The target is an N-terminal domain-containing protein from the bacterial order Bacteroidales, and the sequence used here may be only one domain of it. Every structure and every outcome described below was computed; no laboratory measurement of binding supports any of them.

Target sequence: METTAKKQISERQLSVIREKRNRLKEISAPFKALVKDGEINTINQGLTALYASQGHSDLKTLRQWNEAGKRVKKGEHALLLWGKPKGRKRREQPEDGREVDSLDFFPICFVFSVDQVEDRRA

The site combines a greasy surface with a strongly basic rim. Target helices contribute L14, V16, I17 and L62, along with the polar or charged residues S10, Q13, K20 and R63. Target strands add R71, V72, I108 and F110, while loops bring in H77, A78, P85, K86, P107, F112 and R120.

The binder is a small protein of 65 residues built from three helices.

Starting binder sequence: SEEREKMEDFINEYGSELLEKIQFEPKKYKKYFEELKKEFSKRFPTENSDKEFKELLEEFFKNFF

In silico complex, binder last:
Amino acid sequence: METTAKKQISERQLSVIREKRNRLKEISAPFKALVKDGEINTINQGLTALYASQGHSDLKTLRQWNEAGKRVKKGEHALLLWGKPKGRKRREQPEDGREVDSLDFFPICFVFSVDQVEDRRA
Amino acid sequence: SEEREKMEDFINEYGSELLEKIQFEPKKYKKYFEELKKEFSKRFPTENSDKEFKELLEEFFKNFF
């Protein structure tokens, strides 16, 4: 049971990250178009405005919230932004000839709004 | 407890680092997971360190997944 649960958690984590990347790509599509048209500067600017319209403001990472003396409330789930690419070498095309999406080089940045956090109790 | 709170702080900081690393290098997820587990046991060397690690990391991931 323990060994199976460990393996399942490992595979599940990677699978969920893939699913969240796909979802983030989907919701980013209209903002990619706005960036191309010069209406906004970055996809994250559009995503931030979208989340604000849903009542989520003041987006920070968990580390940033912890530095501010806050912690994430139980049951809350991260919102998704695009993170910074690391200075990694340009990689080759996939072996199976799949087209490489430009967003494949950007990680998910997990953030939480001010409504999702609470004062840390010492 | 004070010890539990320190364990939580460790997981929040280095668990966030794990999430970032596995996105850049998904093939190395087992390596980074085992490294994190080893570091946790080194800093909190109790009979229950593996159990505490598992529980705390699972709680951590619930906010992201």
């Amino acid at each position: 049971m323990e060994t199976t649960a460990k393996k399942q958690i490992s595979e599940r984590q990677l699978s969920v990250i893939r699913e969240k990347r796909n979802r983030l790509k989907e919701i980013s599509a209209p903002f990619k178009a706005l960036v191309k048209d010069g209406e906004i500067n970055t996809i994250n600017q559009g995503l931030t405005a979208l989340y604000a319209s849903q009542g989520h403001s003041d987006l920070k990472t968990l580390r940033q919230w912890n530095e501010a003396g806050k912690r994430v409330k139980k049951g809350e789930h991260a919102l998704l932004l695009w993170g910074k690419p690391k200075g990694r070498k340009r990689r080759e095309q996939p072996e199976d000839g799949r087209e490489v999406d430009s967003l494949d080089f950007f990680p998910i940045c997990f953030v939480f709004s001010v409504d999702q956090v609470e004062d840390r109790r010492a | 407890s004070e010890e539990r709170e320190k364990m939580e702080d460790f997981i929040n900081e280095y668990g966030s680092e794990l999430l970032e690393k596995i996105q850049f290098e998904p093939k190395k997820y087992k390596k980074y997971f085992e490294e994190l587990k080893k570091e946790f046991s080194k800093r909190f060397p109790t009979e229950n360190s593996d159990k505490e690690f598992k529980e705390l990391l699972e709680e951590f991931f619930k906010n992201f997944f």

In the starting model, binder helix 1 placed E5 and D9 in salt bridges with target R120, and set L19 against F110, I22 against I17, and F24 against P85, K86 and P107. The Q23 side chain hydrogen-bonded to the backbone of I108. Y29, on helix 2, rested on S10 and L14. Helix 3 and the tail after it supplied F60, F61, N63, F64 and F65, which covered much of the greasy surface.

The first trial paired E to D at position 5, on helix 1, with F to L at position 65, in the tail. E5 had bridged to target R120, and F65 had packed against Q13, V16 and I17. The pair outperformed the starting design in silico and became the working design. D5 now made only slight contact with R120, while L65 kept its predecessor's neighbors and added K20 and F110. Leucine probably suits this greasy pocket, though the two changes were not separated.

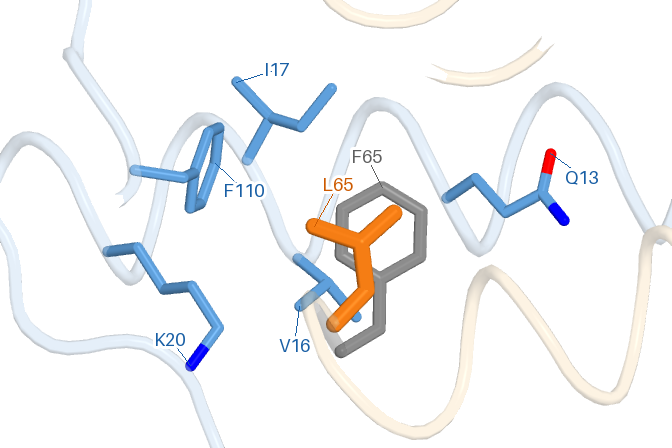
F65L in the binder, with the old side chain in gray, the new one in orange and target residues Q13, V16, I17, K20 and F110 in blue. These views use one predicted model apiece and draw its polar contacts as dashes; a bond that most other predictions lack is treated as absent in the text.

Next came L to Q at position 19 and P to K at position 26. L19 had packed on target F110, and P26, in the loop after helix 1, on L14. The predicted effect was strongly negative, and the working design stood. The model gave no reliable placement for this variant, so its new contacts cannot be read. Putting polar and charged groups where greasy ones had been is a likely problem.

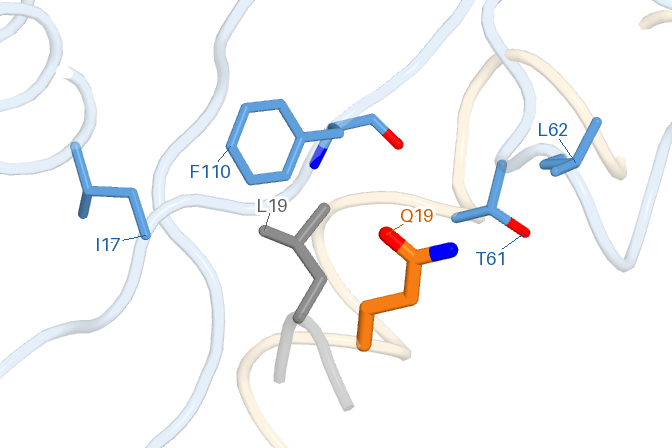
L19Q laid onto the earlier design's pose, with target residues I17, T61, L62 and F110.

Another trial on helix 1 changed E to Y at position 13 and S to F at position 16. E13 had formed a salt bridge with target R63, and S16 had only grazed L62. Together they were predicted to be deleterious, by a plain margin, and were dropped. Y13 still hydrogen-bonded to R63 and packed on it, and F16 reached L62, F110 and F112. Yet the binder shifted: N12 lost L62, while I22 and P26 lost L14. The bulk of two added aromatic rings may have forced that movement.

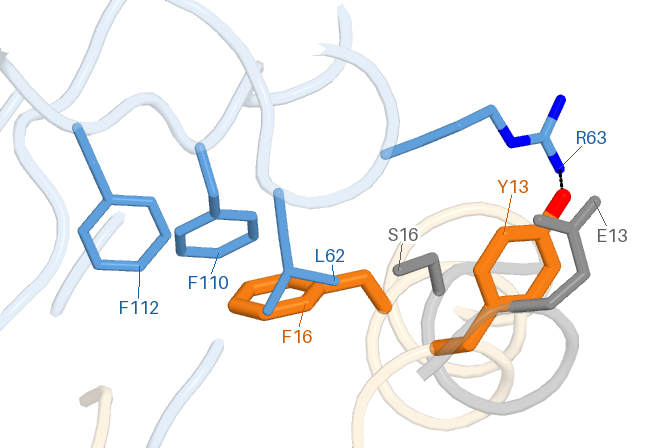
E13Y and S16F in the binder, with target residues L62, R63, F110 and F112.

The following trial joined E to V at position 20, on helix 1, with E to L at position 52, on helix 3. E20 had packed on target K86 and formed a salt bridge with it; E52 had no lasting contact with the target. The pair was expected to help, plainly so, and both changes were carried forward. Neither V20 nor L52 gained a steady target contact, so the interface does not explain the improvement.

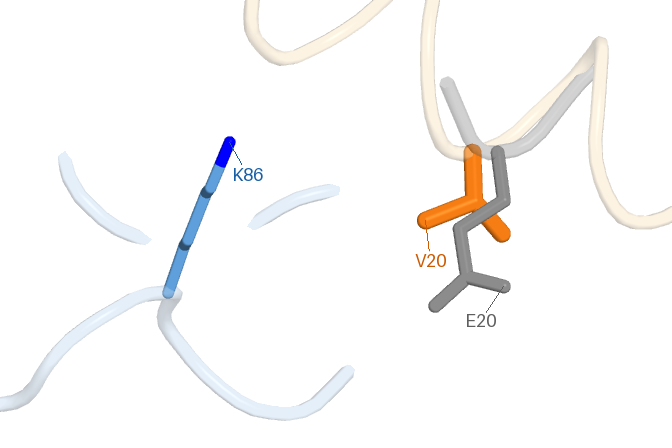
E20V in the binder, with target residue K86.

Three changes then arrived together: L to H at position 19, Q to E at position 23 and F to V at position 61. L19 had covered target F110, Q23 had packed on P107 and I108 while its side chain hydrogen-bonded to the I108 backbone, and F61 had packed on Q13. This combination underperformed badly in silico and was set aside. H19 moved to I17, E23 formed a salt bridge with R21, and V61 touched Q13 and V16. The pose shifted, costing N12 its contact with L62 and F24 its contact with P85. New salt bridges from D5 and E8 evidently did not compensate, perhaps because greasy cover over F110 was lost.

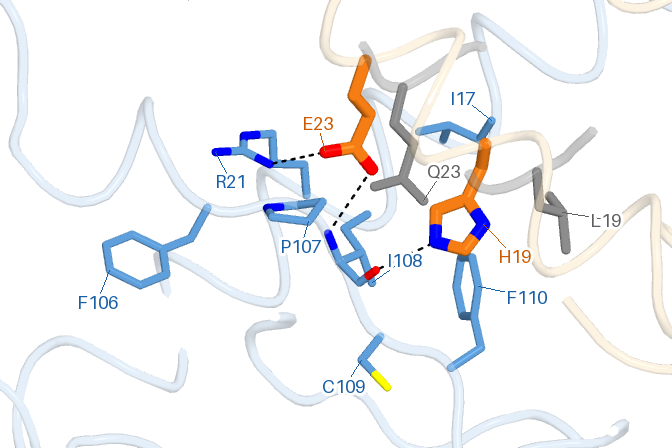
Q23E and L19H in the binder, with target residues I17, R21, F106, P107, I108, C109 and F110.

On helix 3, the next trial made E to D at position 59, N to K at position 63 and F to M at position 64. E59 had no steady target contact. N63 had packed on V72 and F112, with its side chain hydrogen-bonded to the backbone of E76 and its backbone paired with that of A78. F64 had covered L62, F110 and F112. The predicted effect was positive, again plainly, and all three changes entered the working design. K63 gave up the bond to E76 but added L62 to its packing and kept the backbone pairing; M64 held all its predecessor's neighbors. The backbone of L65 also gained a hydrogen bond to K20, while Y29 lost one to Q13. Lysine's longer chain may help it reach L62, but credit cannot be divided among the three.

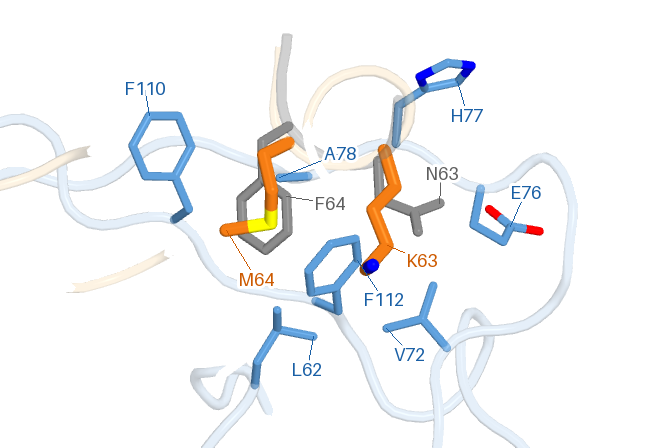
N63K and F64M in the binder, with target residues L62, V72, E76, H77, A78, F110 and F112.

K to F at position 30, on helix 2, was tried with K to N at position 54, on helix 3. Neither lysine had a steady target contact. The pair was predicted to be neutral, and the working design stayed as it was. F30 packed on the target's K6, while N54 still touched nothing. An extra contact at the edge apparently bought little.

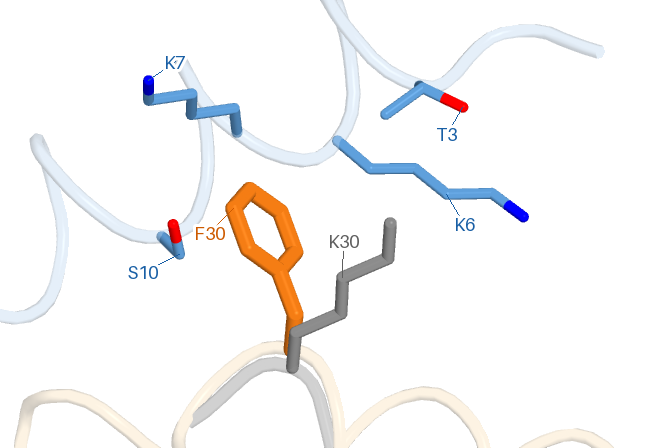
K30F in the binder, with target residues T3, K6, K7 and S10.

A further trial combined F to Y at position 60 with L to A at position 65. F60 had packed on target L62; L65 had packed on Q13, V16, I17 and F110, with its backbone bonded to K20. The pair was expected to hurt severely and was rejected. Y60 stayed on L62, but A65 kept only the backbone hydrogen bond, and K63 lost L62. Alanine is probably too small to fill the space leucine had occupied.

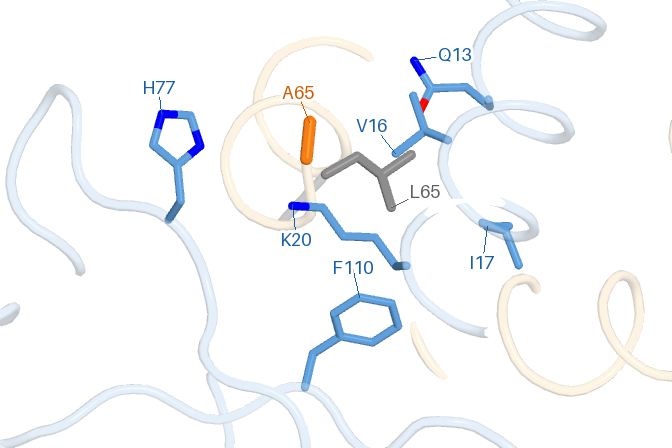
L65A in the binder, with target residues Q13, V16, I17, K20, H77 and F110.

Position 65 came up again as L to K, alongside D to E at position 5 and E to M at position 25. By now D5 formed a salt bridge with target R71, E25 lightly touched K86, and L65 filled the pocket just described. The trio was predicted to be strongly deleterious, leaving the working design in place. E5 only grazed R120, M25 had no steady contact, and K65 retained just its backbone bond to K20. Around them, I22 lost L14, and K63 and M64 lost L62. A positive charge is a poor match for a greasy pocket beside K20, which may account for part of the loss.

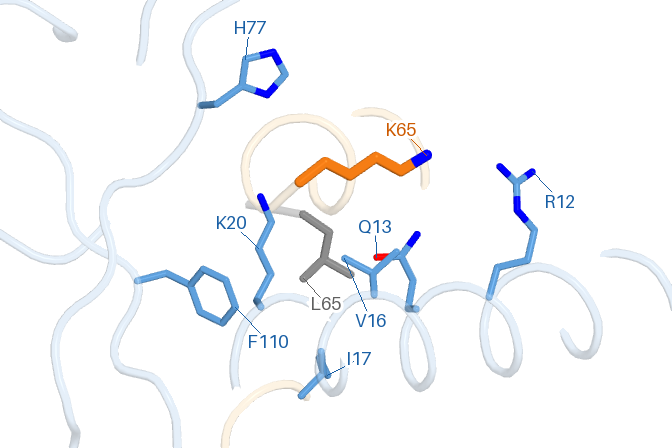
L65K in the binder, with target residues R12, Q13, V16, I17, K20, H77 and F110.

The next pair was K to R at binder position 6 and F to L at position 61. Binder K6 had no steady target contact, and F61 packed on Q13. In silico the variant neither outperformed nor underperformed the working design, which was kept. R6 remained free of the target and L61 barely reached Q13. I22 also lost L14 and I17, and L65 lost V16, so the contacts would have suggested a worse result than the one predicted.

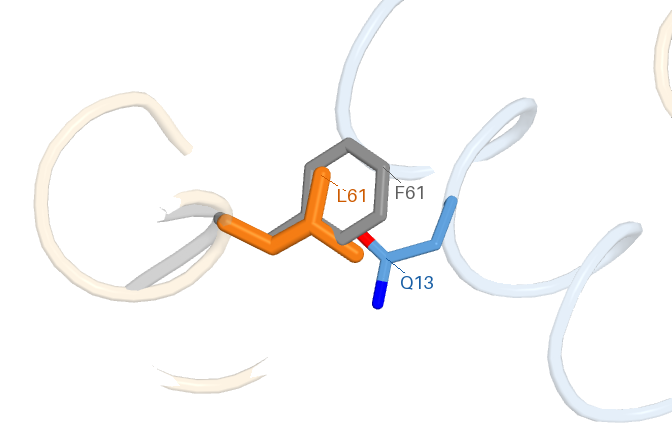
F61L in the binder, with target residue Q13.

Helix 1 then took D to S at position 5, E to N at position 13 and F to N at position 24. D5 had bridged to target R71, E13 had made slight contact with R63, and F24 had packed on P85, K86 and P107. The predicted effect was heavily negative, so nothing was adopted. S5 hydrogen-bonded to R120, N13 brushed R63 and N66, and N24 kept only K86. Small, polar asparagine is likely a weak partner for the two prolines.

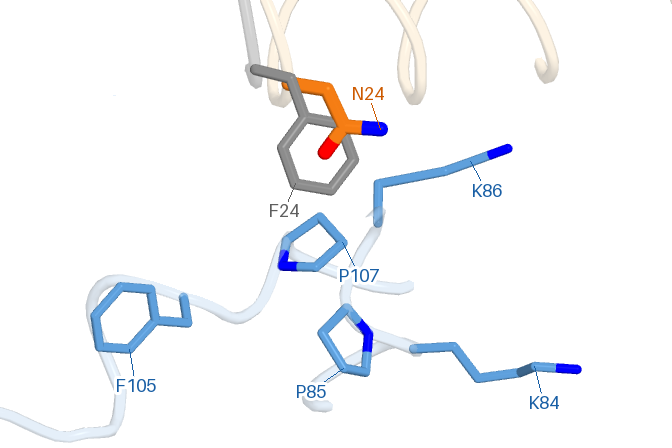
F24N in the binder, with target residues K84, P85, K86, F105 and P107.

Y to T at position 29, on helix 2, was tested with K to S at position 63, on helix 3. Y29 had rested on target S10 and L14, and K63 on L62, V72 and F112. The two together underperformed by a wide margin in silico, and the working design was retained. T29 kept L14 alone, S63 kept only its backbone pairing with A78, and M64 lost L62. Both replacements are shorter, which probably left the surface less well covered.

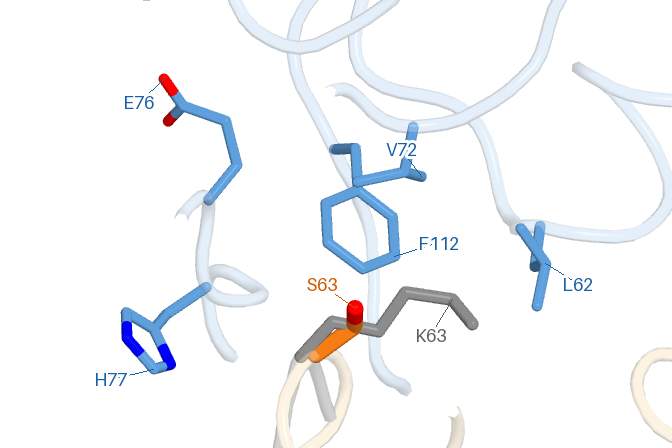
K63S in the binder, with target residues L62, V72, E76, H77 and F112.

Another trio was D to P at position 5, E to P at position 34 and M to N at position 64. D5 had bridged to target R71, E34 had lightly touched the target's K6, and M64 had packed on L62, F110 and F112. It was predicted to be deleterious to a large degree and was not carried forward. The binder adopted a different pose, in which neither proline had a steady contact and N64 hydrogen-bonded to N66. Polar asparagine may be a poor substitute for methionine on a greasy surface, but the changed pose obscures each change's share.

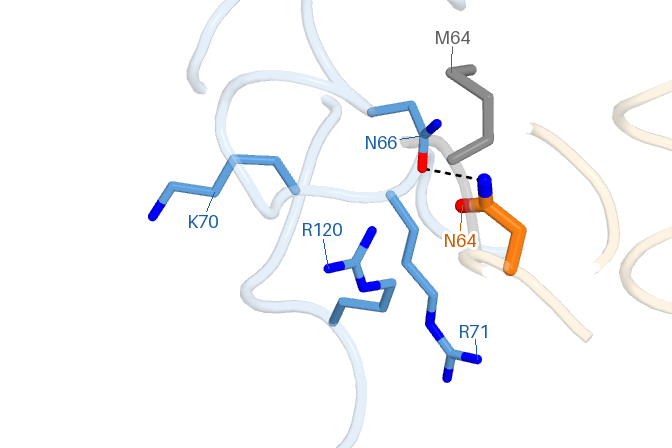
M64N with the old binder laid onto the new pose, and target residues N66, K70, R71 and R120.

E to S at position 34, F to L at position 60 and L to I at position 65 followed. E34 had lightly touched the target's K6, F60 had packed on L62, and L65 had filled its pocket of Q13, V16, I17 and F110. The set was expected to hurt badly, and the working design held. I65 kept those neighbors and added K20, but its backbone bond to K20 was gone. S34 had no steady contact, L60 barely met L62, and M64 lost L62. The weaker cover over L62 may matter, since leucine lacks phenylalanine's broad ring.

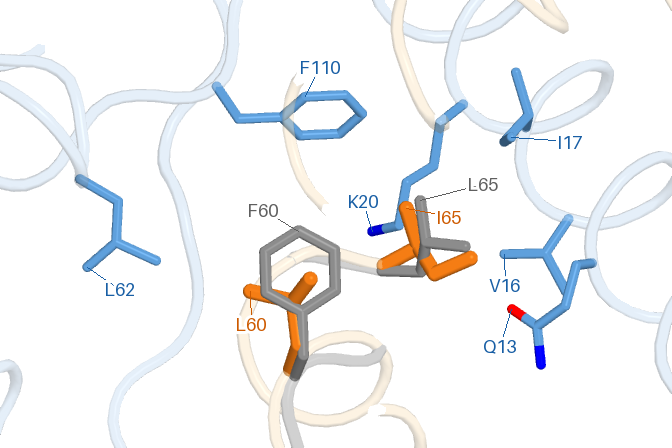
L65I and F60L in the binder, with target residues Q13, V16, I17, K20, L62 and F110.

Next were N to W at position 12, F to T at position 24 and K to H at position 62. N12 had packed on target L62, F24 on P85, K86 and P107, and the backbone of K62 had hydrogen-bonded to H77. The combination underperformed severely in silico and was discarded. W12 stayed on L62, T24 kept only K86, and H62 lost its bond, while K63 lost L62 and F112. Threonine is smaller and more polar than phenylalanine, a plausible reason for the lost cover at the prolines.

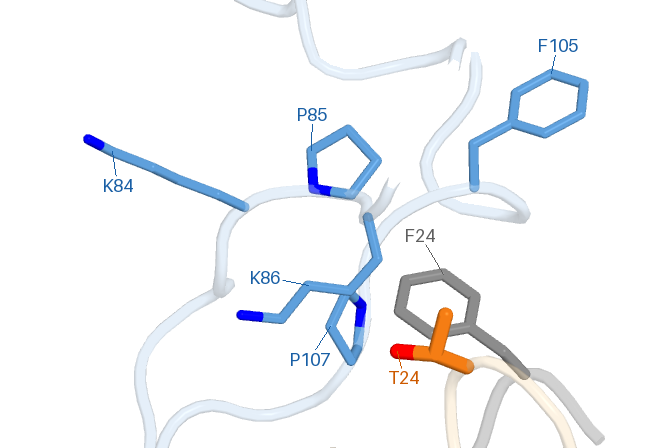
F24T in the binder, with target residues K84, P85, K86, F105 and P107.

D to S at position 5 returned with E to D at position 25 and P to D at position 26. D5 had bridged to target R71, E25 had brushed K86, and P26 had brushed L14. The predicted effect was strongly negative, and the working design went on unchanged. S5 only skimmed R120, and neither new aspartate held a steady contact. F24 gained F105 and F106, but Y29 lost S10. Losing the charge at position 5 may have contributed, as serine cannot form a salt bridge.

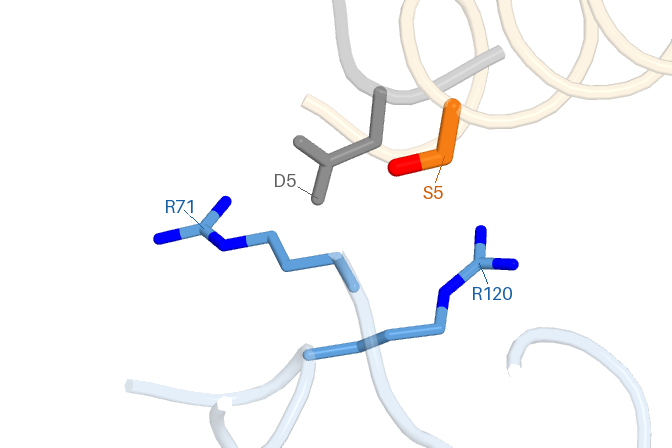
D5S in the binder, with target residues R71 and R120.

D to S at position 9, E to D at position 13 and E to K at position 34 were tried as a group. D9 had formed a salt bridge with target R120, E13 had lightly touched R63, and E34 had lightly touched the target's K6. The group was predicted to be deleterious, plainly but not drastically, and was turned down. S9 made only slight contact with N66 and R120, D13 likewise with R63 and N66, and K34 with nothing steady. E17 gained a salt bridge with R63, which evidently did not make up for the rest. Loss of the negative charge facing R120 is a reasonable suspect.

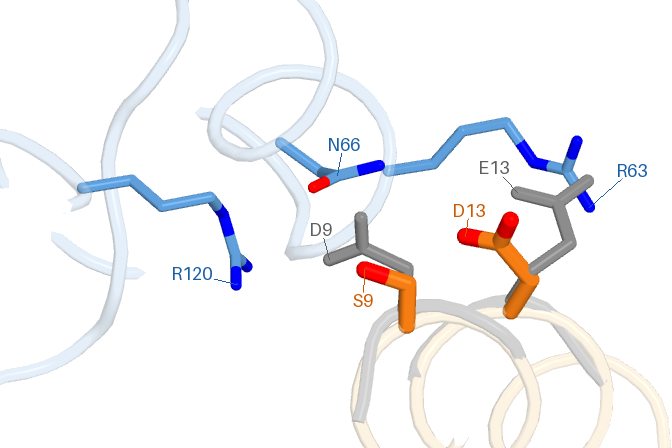
D9S and E13D in the binder, with target residues R63, N66 and R120.

A later trial made T to I at position 46, K to N at position 63 and L to F at position 65, the last two restoring starting residues. T46, in a loop, had no steady target contact; K63 had packed on L62, V72 and F112, and L65 sat in its pocket. The trio was expected to hurt, by a plain margin, and was not kept. F65 preserved all of L65's contacts, and N63 regained its side-chain bond to the backbone of E76 but packed only on V72. Y29 also lost L14. The shorter asparagine may cover less of the surface, although I46 could have played a part.

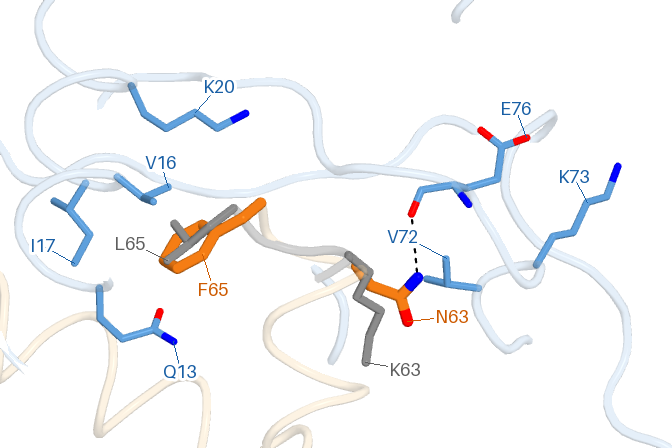
L65F and K63N in the binder, with target residues Q13, V16, I17, K20, V72, K73 and E76.

L to S at position 19 was paired with I to L at position 22, both on helix 1. L19 had packed on target F110, and I22 on L14 and I17. The pair was predicted to be strongly deleterious, so the working design remained. S19 scarcely touched F110 and L22 kept only I17, while the binder's K30 came near the target's K7, like charge facing like. Small, polar serine probably leaves F110 poorly covered.

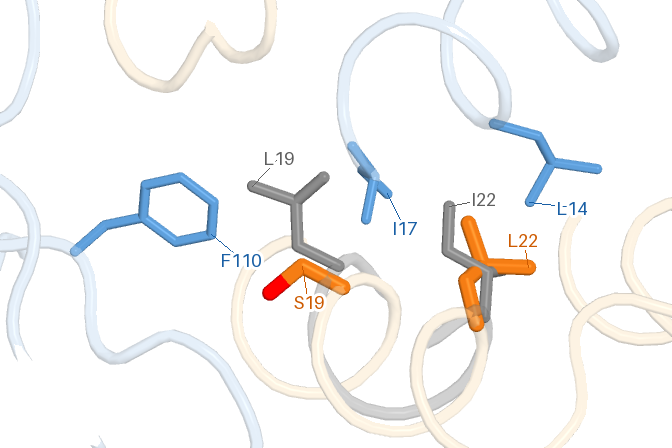
I22L and L19S in the binder, with target residues L14, I17 and F110.

The best design overall is therefore the one that emerged from the trial at positions 59, 63 and 64. It carries E5D, E20V, E52L, E59D, N63K, F64M and F65L, and is predicted to be far better than the starting design.

Final binder sequence: SEERDKMEDFINEYGSELLVKIQFEPKKYKKYFEELKKEFSKRFPTENSDKLFKELLEDFFKKML

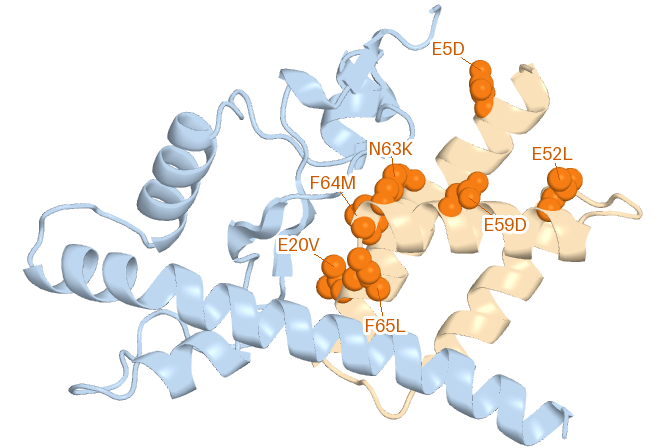
The whole final complex, with the target in pale blue, the binder in pale orange and the side chains that differ from the start as orange spheres.

What this target wants, as far as the predictions show, is a continuous greasy face with acids at its basic edge. They favor leucine at position 19, over F110; glutamine, histidine and serine there all came with large predicted losses, though always beside other changes. They favor leucine at position 65 too. Alanine and lysine lost the pocket, while isoleucine and phenylalanine largely kept it and still belonged to losing combinations, so contact alone does not settle that choice.

Large greasy or aromatic side chains also look best at position 24, against P85 and P107, at position 60, against L62, and at position 29, near S10 and L14. Position 64 appears to want a greasy residue such as methionine, and position 63 a long one such as lysine. Position 61 may be more forgiving, since leucine there was part of a neutral pair.

At the basic edge, the predictions favor aspartate at positions 5 and 9, near R71 and R120. The evidence is indirect, because replacements there never appeared alone. Removing the glutamates at 20 and 52 was favored as a pair, for reasons the contacts do not reveal.

The things to avoid are small or polar side chains facing F110, L62 or the prolines, a positive charge in the pocket at position 65, and bulky additions at positions 13 and 16 that may push the binder out of place. Extra contacts at the edge, such as phenylalanine at position 30, are not expected to add much.